Designing a minibinder against a BACON domain-containing protein

The target is a BACON domain-containing protein from Muribaculaceae, possibly just one domain of it.

Target sequence: MRIPKILFIGWLMTVLLTACKDDEKEYVDRFYHYTFENEDITVDGKEQTVNLTITAENKSDSWKSAWWVCKFEITDGSGNTVEVKKPAKDMTGEWYTMSSNDNNIKIELKPNDTGHTRSLKITIGEYGYEEDTIVVTQTSQQ

The starting binder has 65 residues, forming a leading loop and three helices: KRSKRPKMTSEEERAHLLKAFNEMELDELRIRADHAKTNPFKDPSGREFILELFSIVIAKKEAEQ

The site spans target loops that carry Arg30, Phe31 and Tyr127, and neighbouring strands that carry Trp68, Tyr129 and Glu131. All structures and binding changes here are computed, and none has been confirmed by measurement. Each step makes two swaps in the template, the best binder so far, and is judged against it.

Step 1. Should Glu13 to Met and Phe54 to Ala go forward into affinity maturation? No; they are predicted to undermine binding. In the first helix, Glu13 forms a salt bridge with target Arg30, touches Phe31 and hydrogen-bonds to Tyr129. Uncharged Met only rests against Tyr129. In the third helix, Ala54 gives up Phe54's contact with target Tyr127. Either loss could matter, and the template stays.

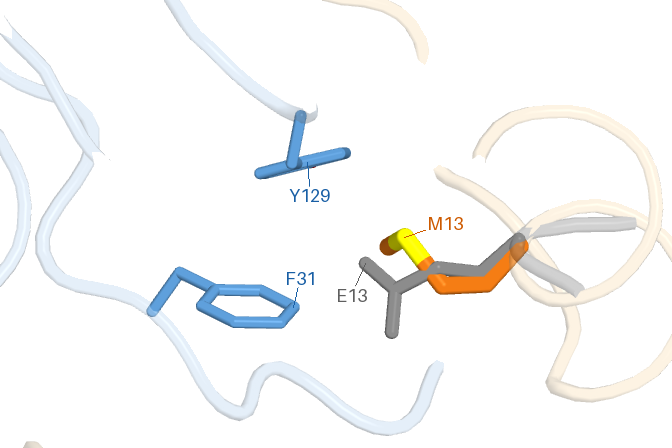
Glu13 to Met near target Phe31 and Tyr129, with the old binder overlaid on the new pose; in close-ups the old side chain is gray, the new one orange and target residues blue. In every panel, a dashed line is a polar contact in that particular model; the text follows the consensus of the predictions, so the two can differ.

Step 2. True or false: with Thr9 to Gln and Leu17 to Phe, the binder holds less tightly than the template? True, and by a wide predicted margin. Thr9, in the leading loop, touches target Lys25, while Leu17, in the first helix, lies against target Gly128 and Tyr129. A bulky ring may crowd that spot, but the variant has no reliable pose to inspect.

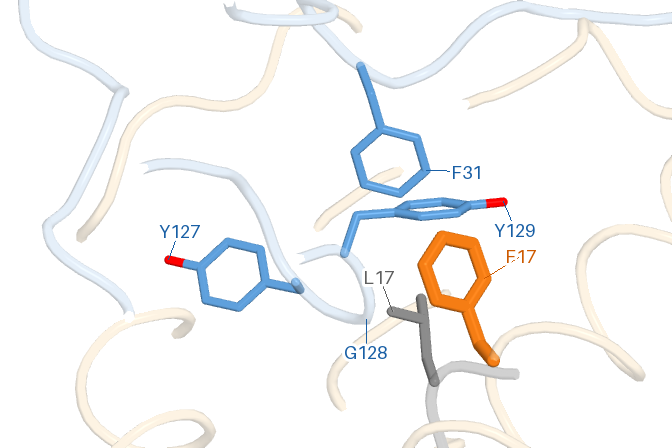
Leu17 to Phe beside target Phe31, Tyr127, Gly128 and Tyr129.

Step 3. What's the verdict on Ser3 to Asn and Glu13 to Val? Unfavourable, with weaker predicted binding. Ser3 only grazes target Glu131, and Asn finds no lasting partner. Val13 keeps contact with target Tyr129 but can neither hydrogen-bond to it nor pair with Arg30. The echo of step 1 suggests that the acid is useful.

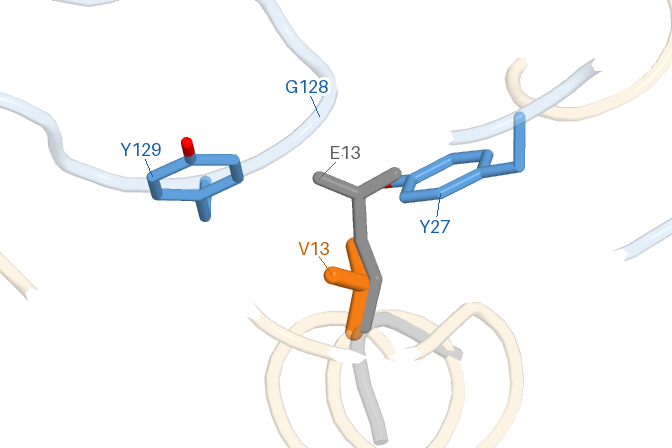
Glu13 to Val near target Tyr27, Gly128 and Tyr129, with the old binder overlaid on the new pose.

Step 4. Should Ser10 to Thr and Ala36 to Glu be carried forward? No; predicted binding falls sharply. Ser10, in the first helix, hydrogen-bonds to target Arg30, and Ala36, in the second, sits against target Tyr127. Thr retains a hydroxyl, whereas Glu brings bulk and charge to an aromatic surface. That makes Glu the likelier culprit, though no dependable pose emerges to show it.

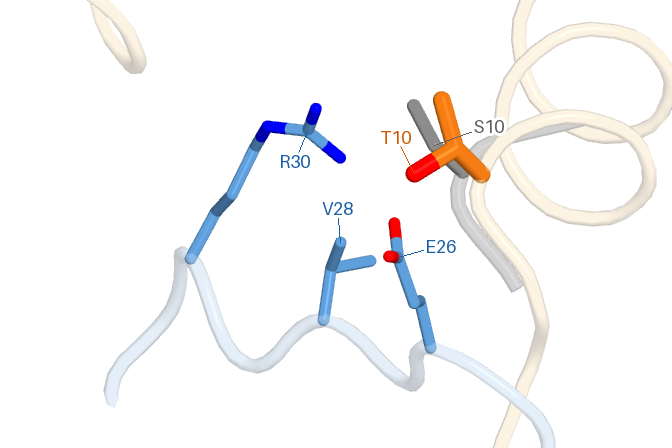
Ser10 to Thr near target Glu26, Val28 and Arg30, with the variant overlaid on the earlier pose.

Step 5. True or false: Lys7 to Pro with Ser10 to Thr loosens binding? False; the model has it binding more tightly, and this becomes the template. Pro7 lies against target Tyr27, as Lys did, and may stiffen the leading loop. Thr10 preserves the hydrogen bond to target Arg30 and adds packing, plausibly through its extra methyl. Binder Arg5 gains a hydrogen bond to target Phe31's backbone. Neither swap can claim sole credit, but Thr10's presence here strengthens the suspicion against Glu36.

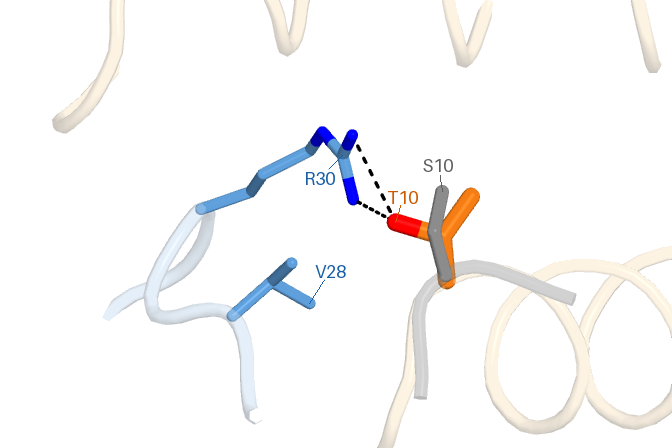
Ser10 to Thr beside target Val28 and Arg30.

Step 6. How do Leu17 to Ala and Phe41 to Leu fare? Unfavourably, with much weaker predicted binding. Ala17 is too short to keep Leu's contacts with target Gly128 and Tyr129. Phe41, in the loop after the second helix, touches both Phe31 and Tyr127 of the target, and its backbone hydrogen-bonds to Ser62. Leu41 retains only Tyr127. Trimming both side chains probably leaves the hydrophobic centre underfilled.

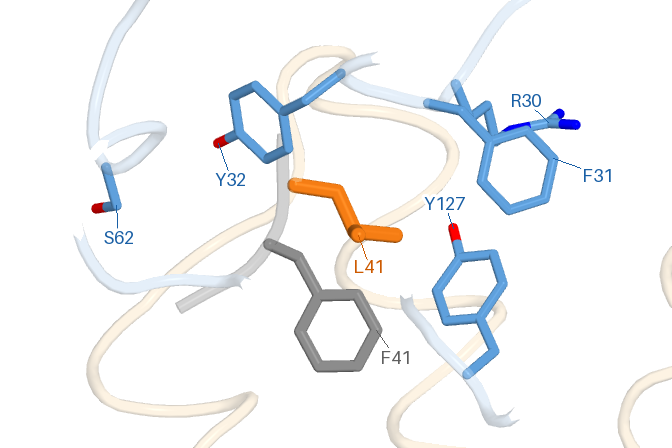
Phe41 to Leu among target Arg30, Phe31, Tyr32, Ser62 and Tyr127.

Step 7. Should Thr10 to Asn and Phe54 to Met join the template? No; they seem, in the model, to weaken binding. Asn10 still hydrogen-bonds to target Arg30 but no longer nestles against it, while Met54 touches target Tyr127 as Phe did. Binder Arg5 also loses its bonds to the backbone of target Phe31 and Tyr32, so the cost may lie partly in the leading loop.

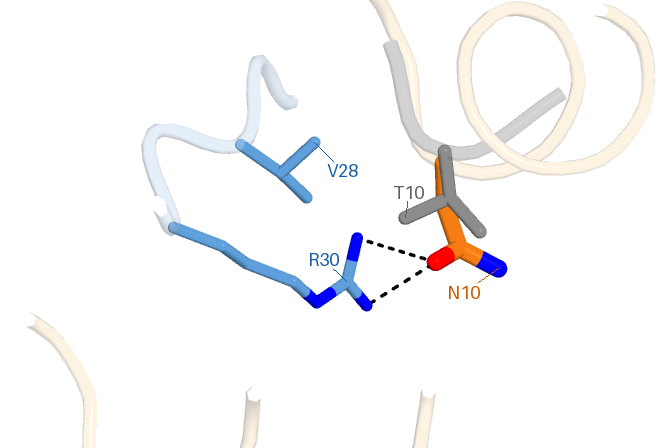
Thr10 to Asn beside target Val28 and Arg30.

Step 8. True or false: Lys4 to Glu with Phe41 to Gln binds less tightly than the template? True; it is expected to bind far less tightly. Lys4 has no stable contact to lose, although reversing its charge could matter. Gln41 puts a polar amide where a ring meets target Phe31 and Tyr127. This looks the costlier swap, but the model cannot place the variant with confidence.

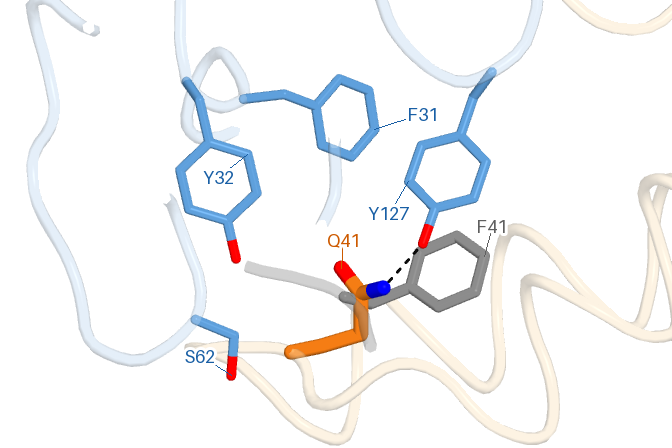
Phe41 to Gln among target Phe31, Tyr32, Ser62 and Tyr127.

Step 9. What's the verdict on Ala36 to Asn and Phe41 to Leu? Strongly unfavourable, by prediction. Asn36 adds a hydrogen bond to target Tyr127, and this time Leu41 reaches both Phe31 and Tyr127. Yet its backbone bond to target Ser62 is gone, as are binder Arg5's bonds to the target backbone. Touching the same rings may not be the same as fitting them.

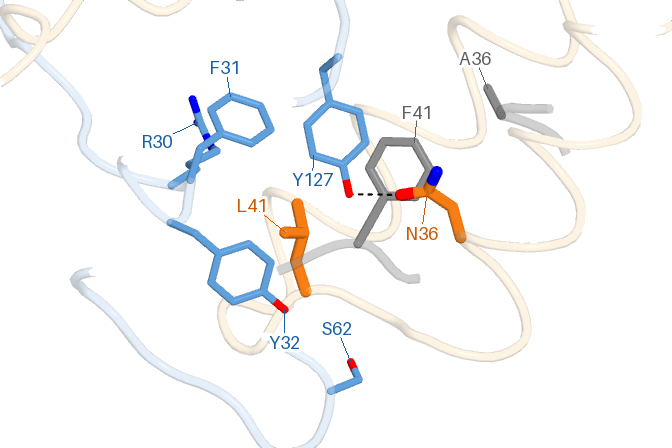
Phe41 to Leu and Ala36 to Asn among target Arg30, Phe31, Tyr32, Ser62 and Tyr127.

Step 10. Should Pro40 to Val and Phe41 to Met go into the next round? No; computed binding drops steeply. Val40 settles against target Ser62, which Pro only brushes. Met41 still meets target Phe31 and Tyr127 but loses the backbone bond to Ser62, and binder Lys42 loses its bond to target Asp29's backbone. A rigid proline and a flat ring may together hold this loop in shape.

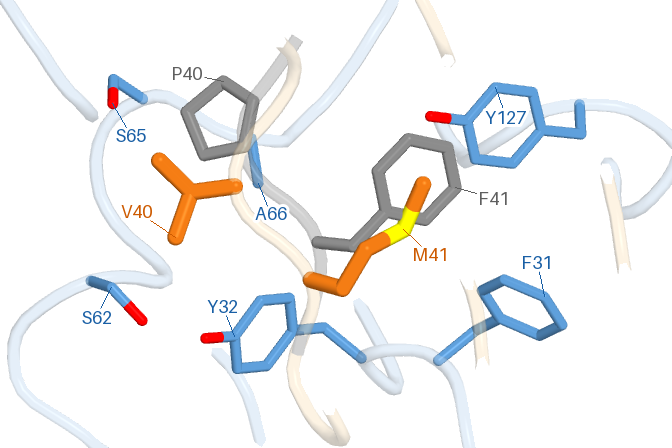
Phe41 to Met and Pro40 to Val near target Phe31, Tyr32, Ser62, Ser65, Ala66 and Tyr127.

Step 11. True or false: Met8 to Tyr with Phe21 to His weakens the hold? True, and greatly so in the prediction. Met8, in the leading loop, pairs backbone to backbone with target Val28 and leans on Tyr129; Tyr8 merely skims both. In the first helix, the smaller, more polar His21 loses Phe's contact with target Tyr127. Both hydrophobic side chains seem to fit better than their replacements.

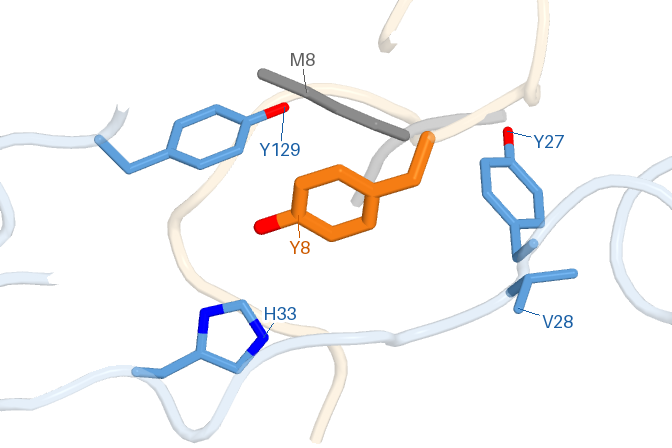
Met8 to Tyr near target Tyr27, Val28, His33 and Tyr129.

Step 12. What should we make of Phe21 to Asn and Ala36 to Ile? They are unfavourable, with far weaker modelled binding. Both positions lose touch with target Tyr127: Asn21 finds no steady partner, and Ile36 just grazes target Trp68. The binder also shifts on the target. Position 21 may need a large nonpolar group and position 36 a small one, though this pair cannot separate the two effects.

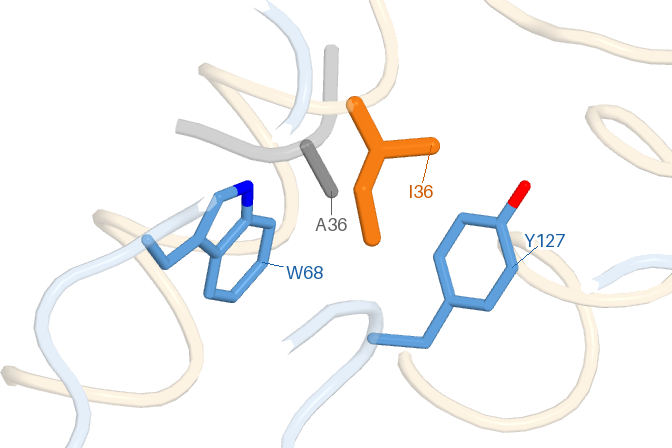
Ala36 to Ile near target Trp68 and Tyr127.

Step 13. Should Arg5 to Gln and Pro7 to Val be kept? No; they are predicted to undermine binding severely. Arg5 forms a salt bridge with target Glu131, lies along His33 and Tyr129, and hydrogen-bonds to the backbone of Phe31 and Tyr32. Shorter, neutral Gln manages only Tyr129 and a bond to Glu130's backbone. Val7 still touches target Tyr27, but binder Met8 loses its pairing with target Val28. The leading loop appears to lose both anchoring and rigidity.

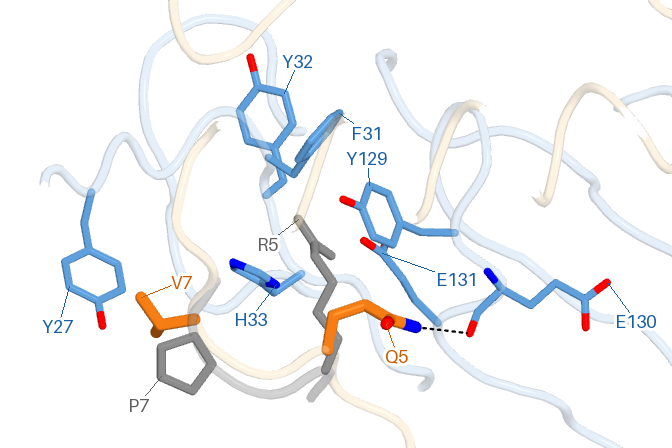
Arg5 to Gln and Pro7 to Val near target Tyr27, Phe31, Tyr32, His33, Tyr129, Glu130 and Glu131.

Step 14. True or false: Met8 to Val with Asn39 to Lys binds less tightly than the template? True, according to the model. Val8 keeps the backbone pairing with target Val28 but falls short of Tyr129. Just after the second helix, Lys39 keeps Asn's bond to target Ala66's backbone and trades a hydrogen bond to Tyr127 for added packing and a salt bridge with Glu126. These gains apparently do not cover the losses.

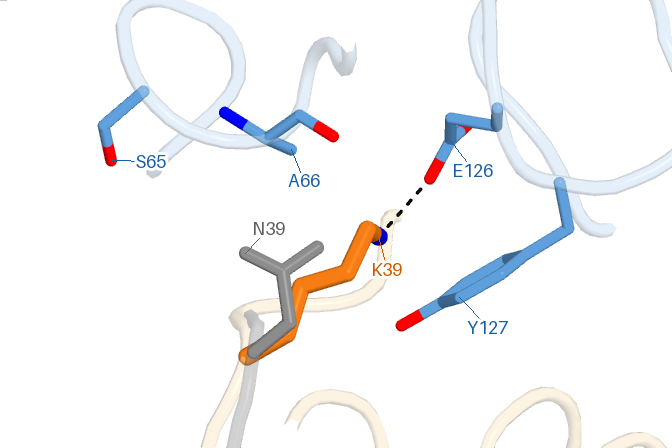
Asn39 to Lys near target Ser65, Ala66, Glu126 and Tyr127.

Step 15. What's the verdict on Ile50 to Val and Phe54 to Leu? Favourable: predicted binding improves, and the variant becomes the template. Both swaps shrink third-helix side chains. Val50 still touches target Phe31 and Tyr127, while Leu54 lets go of Tyr127. Binder Leu17 now reaches target Phe31, and binder Arg32 reaches Tyr127, although binder Glu13 and Asn39 lose their hydrogen bonds to the target tyrosines. Less bulk may let the helices settle, but the contacts do not clearly explain the gain. Since Phe54's contact proves dispensable here, Glu13 looks the likelier source of the loss in step 1.

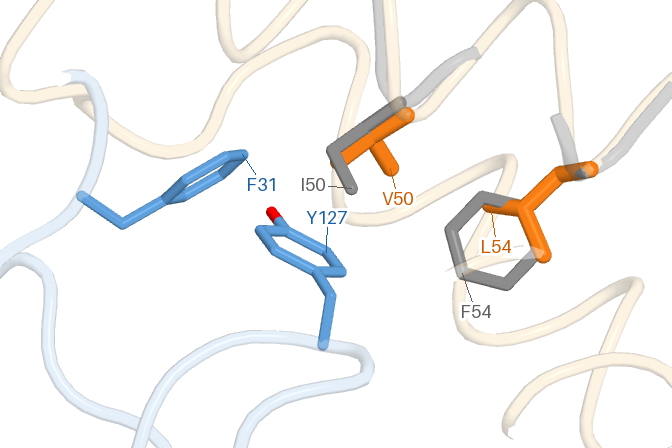
Ile50 to Val and Phe54 to Leu beside target Phe31 and Tyr127.

Step 16. Should Glu13 to Ile and His16 to Asn go forward? No; binding is predicted to suffer badly. Ile cannot replace Glu13's salt bridge to target Arg30. His16, a turn along the helix, hydrogen-bonds to target Gly128's backbone and rests on Tyr129, which ringless Asn may struggle to match. With no trustworthy pose, both explanations remain inferences.

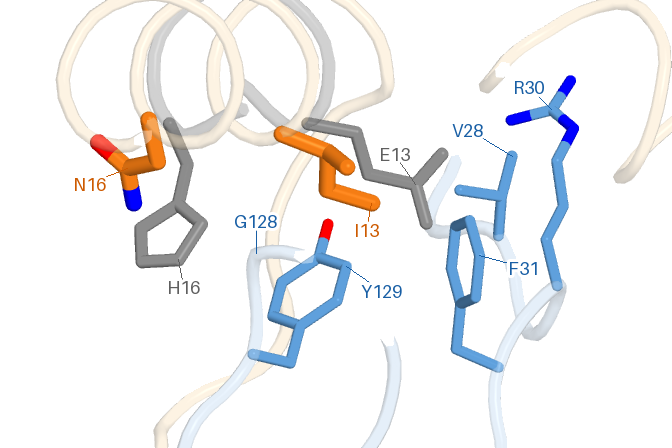
Glu13 to Ile and His16 to Asn near target Val28, Arg30, Phe31, Gly128 and Tyr129, with the variant overlaid on the earlier pose.

Step 17. True or false: Arg2 to Met with Leu17 to Met loosens binding? True; the predicted loss is large. Position 2 scarcely touches target Thr35 and Glu57 either way. Met17 keeps target Phe31 and Tyr129 but loses Gly128, and binder Lys42 loses its salt bridge to target Asp29. Leu's branched shape, or Arg2's charge near an acidic surface, may matter, but these modest changes hardly account for so large a drop.

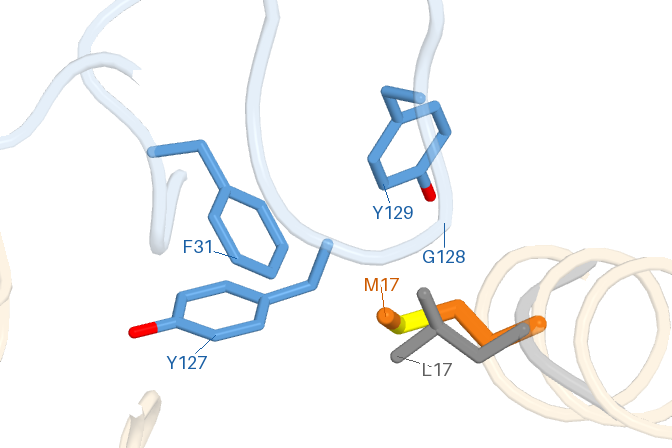
Leu17 to Met beside target Phe31, Tyr127, Gly128 and Tyr129.

The best design is the template from step 15, carrying Lys7 to Pro, Ser10 to Thr, Ile50 to Val and Phe54 to Leu. It is predicted to bind far better than the starting binder, with a confidently modelled interface.

Final sequence: KRSKRPPMTTEEERAHLLKAFNEMELDELRIRADHAKTNPFKDPSGREFVLELLSIVIAKKEAEQ

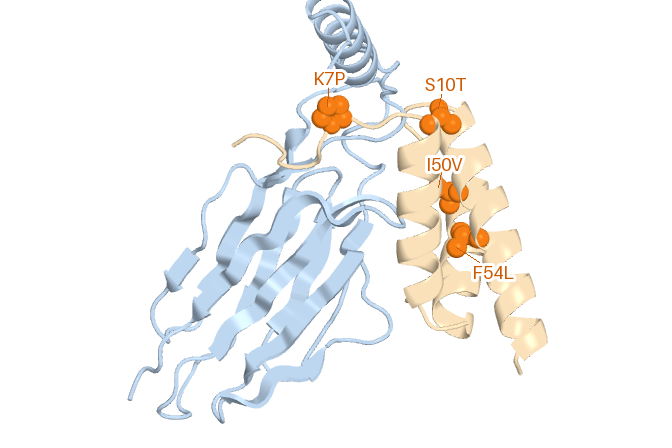
The final complex, with the target pale blue, the binder pale orange and side chains that differ from the start as orange spheres.

So what does this target want? Because swaps come in pairs, each position's role is an inference. The predictions favor a well-fitted hydrophobic centre over target Phe31, Tyr127 and Tyr129. On the binder, that means aromatic rings at Phe21 and Phe41, a branched Leu17, a long Met8 and a small Ala36, with Val50 and Leu54 preferred together over their bulkier predecessors.

Around that centre, the predictions favor matched polar partners: binder Arg5 for target Glu131 and the nearby backbone, binder Thr10 and Glu13 for target Arg30, and binder His16 for target Gly128's backbone. Prolines at binder positions 7 and 40 may help keep the contact loops in shape. The predictions argue against removing the charge at 5 or 13, replacing the ring at 21 or 41, enlarging 36 or exchanging Leu17, even when the variant gains a hydrogen bond elsewhere.